# Designing a minibinder for peptide deformylase

Our target is peptide deformylase from the Patescibacteria group.

Target sequence: MIYKILTHPNKELRKKSQKVLVAEICTPEKQKFLINMSKTMITKDGIGLAAPQIGVLKRIITIAYKDKVLVLINPILTKKSWLKEVEEEGCLSVPGVYGLVKRHHKLFVTAYNEQGKKVEFEAKGLLARIIQHEVDHLDGVLFIDKVIKITQGVMPETQ

Starting binder: EDELARAIARIIRRMLRRYFPGRTFRVYFEDDEFIVIISNDDDEPLYEFRSSNPWSLRRMIRQLQ

None of these binders has been made or tested, so every structure and binding effect here is a computed prediction.

## Round 1: R18K + R62W

We begin with R18K + R62W, and predicted binding hardly moves. On the binder's first helix, Lys18 keeps the salt bridge that arginine makes with the target's Asp45 and adds a hydrogen bond to the Thr43 backbone. On its second helix, Arg62 only grazes the target's Tyr98, whereas Trp62 rests against Gln152. We keep the starting design.

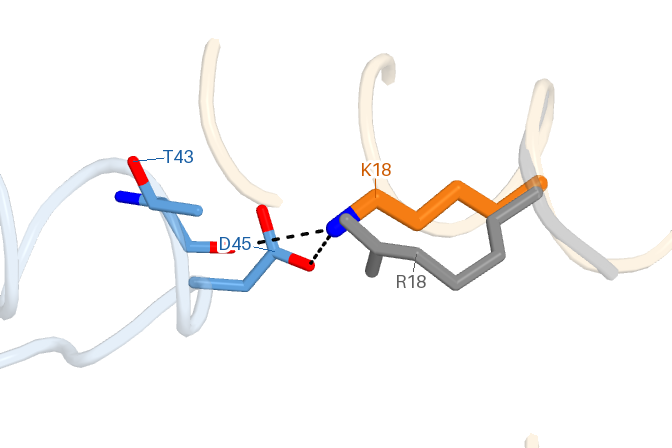
R18K beside the target's Thr43 and Asp45, with the old side chain gray, the new one orange and target residues blue. In every panel, a dashed line is a polar contact in that particular model; the text counts only contacts that most of the models share.

## Round 2: A7R + R14L

With A7R + R14L, predicted binding is much weaker. The binder's Ala7 sits against the target's Ala64, Tyr65 and Lys66, and its Arg14 pairs with Asp45. The variant cannot be placed reliably, so we can only guess: arginine may crowd a tight spot, and leucine cannot form a salt bridge. We drop both.

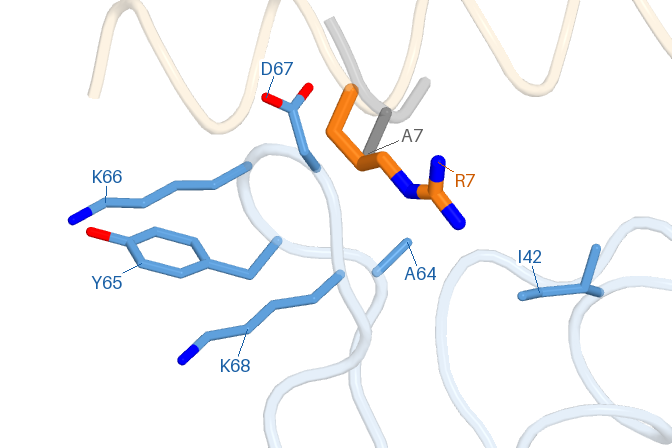
A7R near the target's Ala64, Tyr65, Lys66 and Asp67.

## Round 3: L4E

L4E weakens predicted binding. The binder's Leu4 nestles among the target's Tyr65, Leu126, Leu127 and Ile130. Glutamate touches Tyr65 and Lys66 but abandons the aliphatic residues, probably because a charge suits this greasy patch poorly. Leucine stays.

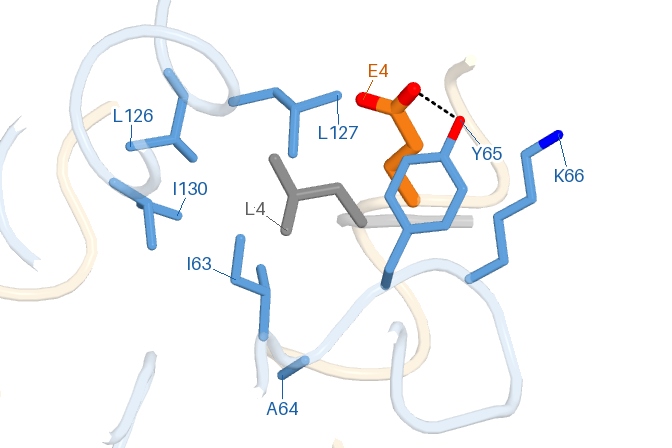
L4E with the target's Tyr65, Lys66, Leu126, Leu127 and Ile130.

## Round 4: R58Q

Next comes R58Q, and predicted binding is stronger. On the second helix, the binder's Arg58 leans on the target's Asp45 and hydrogen-bonds to its backbone. The shorter, neutral glutamine keeps just the hydrogen bond. Elsewhere, the binder's Arg62 gains a hydrogen bond to the target's Tyr98, while its Arg14 loses the Asp45 salt bridge. Perhaps glutamine eases a crowd of positive charges, though the contacts alone don't explain the gain. This becomes the best design so far.

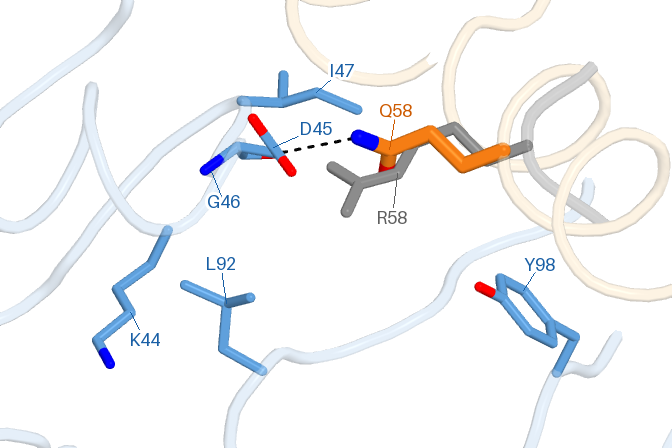
R58Q near the target's Asp45, Gly46, Ile47 and Tyr98.

## Round 5: R18K

On its own, R18K leaves predicted binding about level with the best design so far. The binder's lysine again preserves the salt bridge to the target's Asp45 and reaches the Thr43 backbone. Either positive side chain seems to serve, and we stay with arginine.

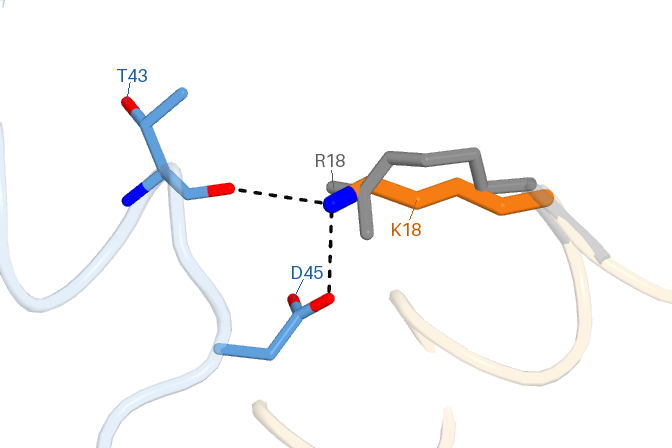
R18K with the target's Thr43 and Asp45.

## Round 6: I8E + I11A

When we combine I8E + I11A, predicted binding becomes far weaker. The binder's Ile8 only brushes the target's Leu126, while Glu8 lies against hydrophobic Ile47. The binder's Ile11 rests on the target's Asp45, but alanine makes no lasting contact. A badly placed charge, lost packing or both could be responsible. Both isoleucines remain.

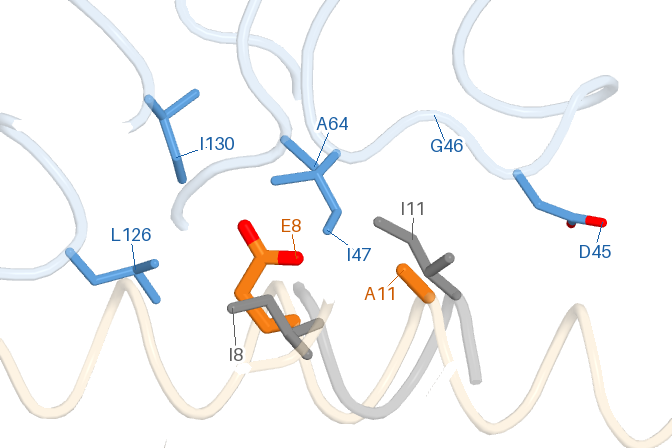
I8E + I11A near the target's Asp45, Ile47 and Leu126.

## Round 7: W55S

Predicted binding is much weaker with W55S. The binder's Trp55, on the second helix, fills a pocket lined by the target's Ile47, Glu88, Glu89, Gly90, Tyr98, Arg129, Ile130 and His133, and hydrogen-bonds to the Gly90 backbone. Serine reaches only Glu89. New contacts between the binder's first helix and the target's Ile47 apparently cannot make up for the emptied pocket, so we retain tryptophan.

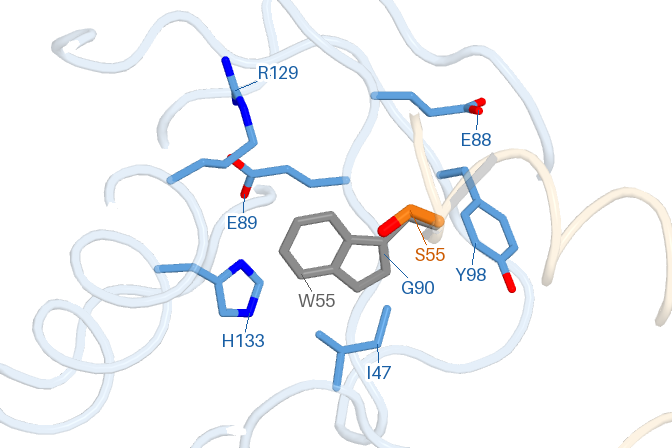
W55S among the target's Ile47, Glu89, Gly90, Tyr98 and His133.

## Round 8: L4I + M15R

The pair L4I + M15R also makes predicted binding much weaker. Of the target residues that the binder's Leu4 covers, isoleucine holds only Leu127. Further along that helix, Arg15 lies against the target's Asp45 as methionine does, without gaining a salt bridge. The binder's Trp55 and Arg62 also lose the target's Tyr98. This round cannot separate the mutations, and we take neither.

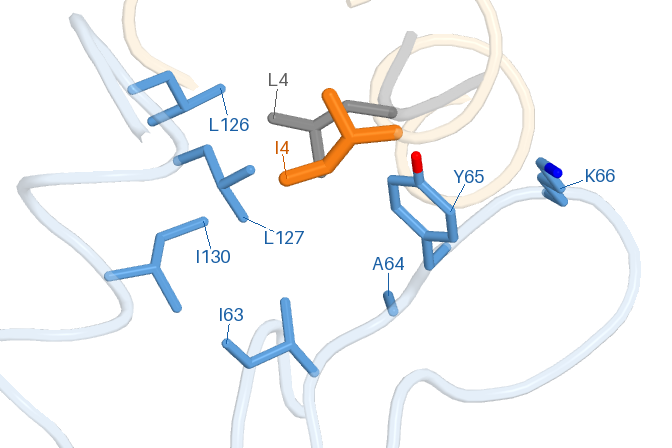
L4I near the target's Tyr65, Leu126, Leu127 and Ile130.

## Round 9: W55H

What about W55H? Predicted binding is far weaker. The binder's histidine touches the target's Ile47, Glu89 and Gly90, but loses the rest of tryptophan's pocket and the backbone hydrogen bond. Together with serine, this suggests that the site needs the size and reach of the indole ring. Trp55 stays.

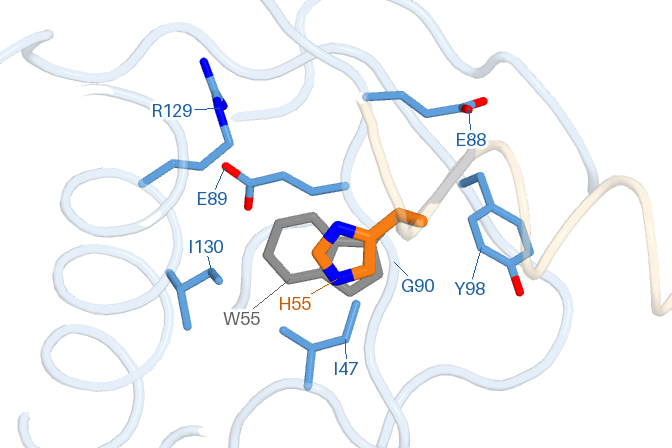
W55H among the target's Ile47, Glu89, Gly90, Tyr98 and Arg129.

## Round 10: S56A

S56A makes no real difference to predicted binding. The binder's Ser56 hydrogen-bonds to the target's Glu88, which alanine scarcely reaches. That bond seems dispensable, perhaps because water can replace it. We leave serine in place.

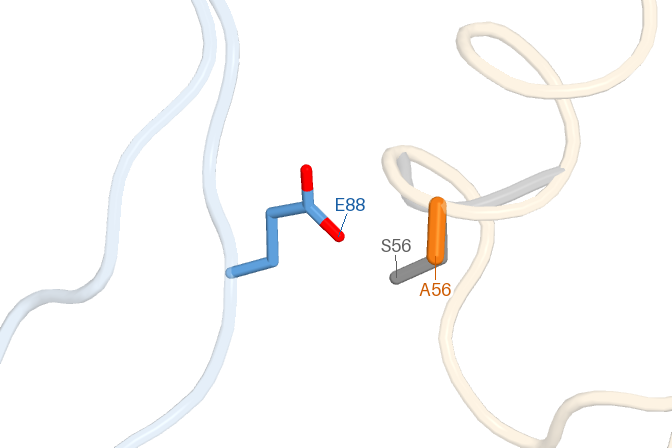
S56A beside the target's Glu88.

## Round 11: R10Y + I11V

With R10Y + I11V, predicted binding is weaker. The binder's Arg10 forms a salt bridge with the target's Asp67 and a hydrogen bond to the Lys66 backbone; tyrosine loses both and just skims Ile42. The binder's Val11 still meets Asp45, as isoleucine does. The lost polar contacts are a plausible cause, but the smaller valine may contribute. We discard the pair.

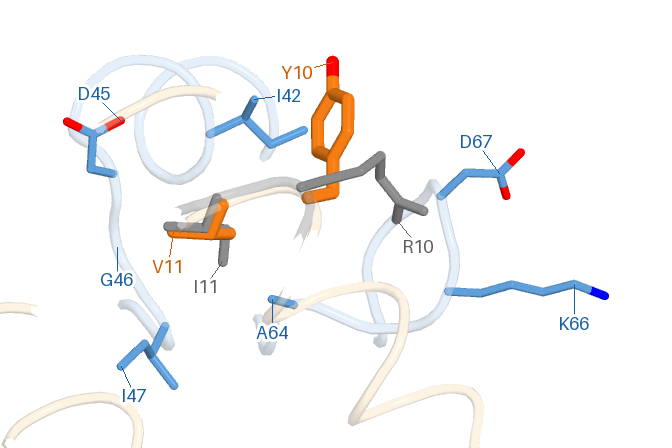
R10Y + I11V near the target's Ile42, Asp45, Lys66 and Asp67.

## Round 12: L4I

For L4I alone, predicted binding is essentially unchanged. The binder's Ile4 keeps leucine's contacts with the target's Tyr65, Leu126 and Leu127, losing Ile130, while its Ile8 picks up the target's Ile47. So the loss in round 8 probably comes from M15R, or from the combination. We continue with leucine.

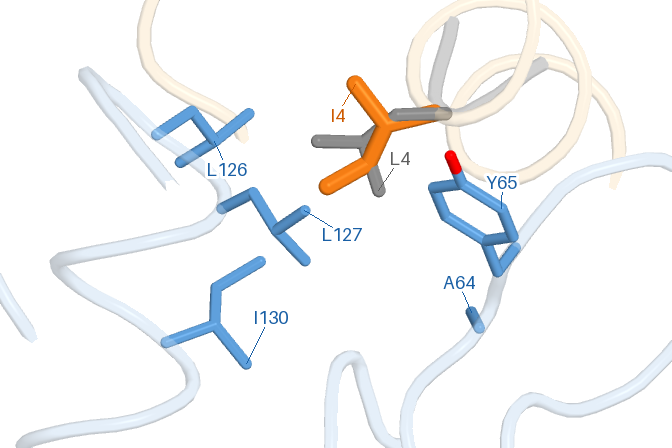
L4I with the target's Tyr65, Leu126, Leu127 and Ile130.

## Round 13: N53E + P54A

N53E + P54A leaves predicted binding much weaker. The binder's Asn53, in a loop, hydrogen-bonds to the backbone of the target's Glu88, and its Pro54 starts the second helix against the target's Ile47 and Leu126. No trustworthy binding arrangement emerges for the variant. Glutamate might be repelled by the target's Glu87 and Glu88, and losing proline might loosen the approach to Trp55. Neither mutation is kept.

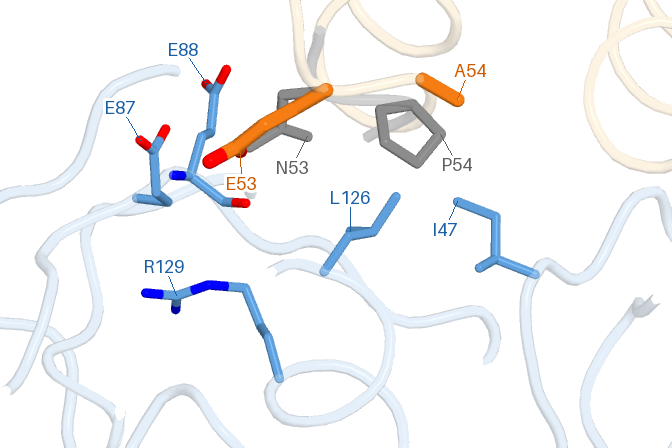
N53E + P54A, laid onto the earlier design's pose, near the target's Ile47, Glu87, Glu88 and Leu126.

## Round 14: Q63M

After Q63M, predicted binding stays much the same. Near the binder's C-terminus, Gln63 both touches and hydrogen-bonds to the target's Gln152. Methionine keeps only the packing, which seems sufficient here. Glutamine remains.

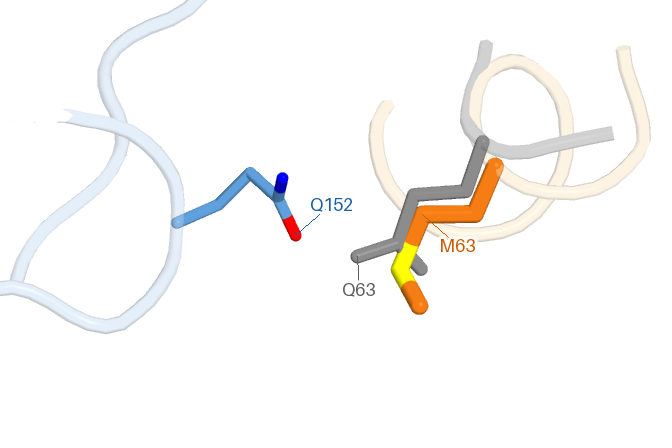
Q63M beside the target's Gln152.

## Round 15: L4T + R59F

L4T + R59F weakens predicted binding greatly. Smaller and more polar than leucine, the binder's Thr4 retains only the target's Leu126. Its Phe59 lies against the target's Tyr98 and Gln152 as arginine does, but loses Glu88 and the salt bridge. The binder's Trp55 also slips away from the target's Glu88 and His133. Either mutation could be costly, and we set both aside.

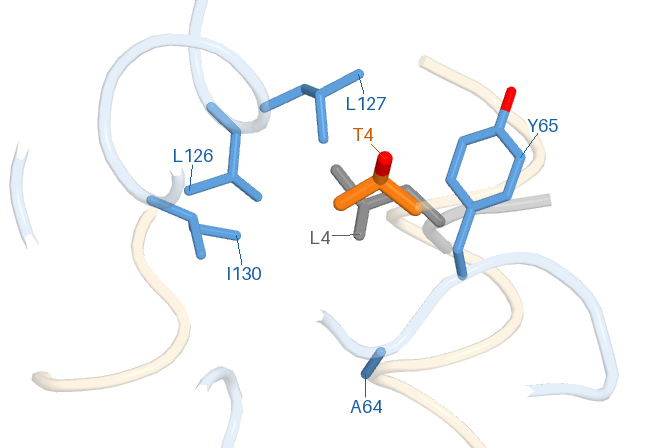
L4T near the target's Tyr65, Leu126, Leu127 and Ile130.

## Round 16: E3F + A7G

With E3F + A7G, predicted binding is stronger. The binder's Phe3 keeps glutamate's packing against the target's Tyr65 and Lys66, and its backbone hydrogen bond to Lys66. The binder's Gly7 trades alanine's contacts with the target's Ala64 and Tyr65 for a backbone hydrogen bond to Lys66. Meanwhile, the binder's Arg10 gives up its Asp67 salt bridge and Lys66 hydrogen bond to bind the Asp67 backbone, and its Ile8 meets the target's Ile47. An aromatic ring may suit Tyr65, and glycine may let the helix approach more closely, but we cannot apportion the credit. We keep both.

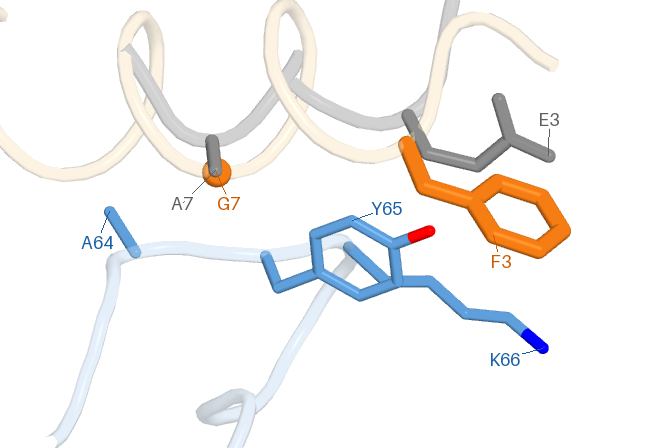
E3F + A7G with the target's Ala64, Tyr65 and Lys66.

## The resulting design

The best design overall carries E3F + A7G + R58Q. Its predicted binding is much stronger than the starting binder's, and its interface is modelled with confidence.

Final binder: EDFLARGIARIIRRMLRRYFPGRTFRVYFEDDEFIVIISNDDDEPLYEFRSSNPWSLQRMIRQLQ

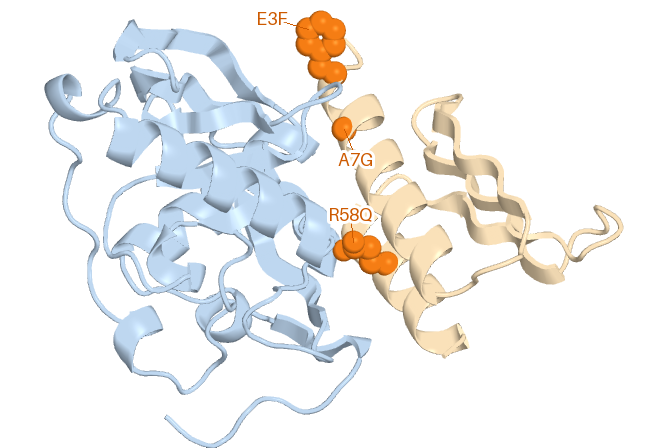
The whole final complex, with the target pale blue, the binder pale orange and side chains that differ from the start as orange spheres.

## What this target wants

The predictions favor tryptophan at binder position 55, filling the pocket around the target's Gly90, and leucine or isoleucine at position 4, against the target's Tyr65, Leu126 and Leu127. They also favor Gln58 by the target's Asp45 backbone, and Phe3 together with Gly7 along its Tyr65 and Lys66.

Evidence from paired mutations is less certain, but supports keeping the binder's hydrophobic Ile8, Ile11 and Met15, its Asn53 and Pro54, and Arg10 and Arg59 facing the target's acidic residues. There is more freedom at binder position 18, where lysine serves, at 56, where alanine does, and at 63, which accepts methionine.

The clearest things to avoid are shrinking Trp55 and putting a negative charge at position 4. More tentatively, the predictions argue against bulk at binder position 7, acidic side chains at 8 or 53, and arginine at 15.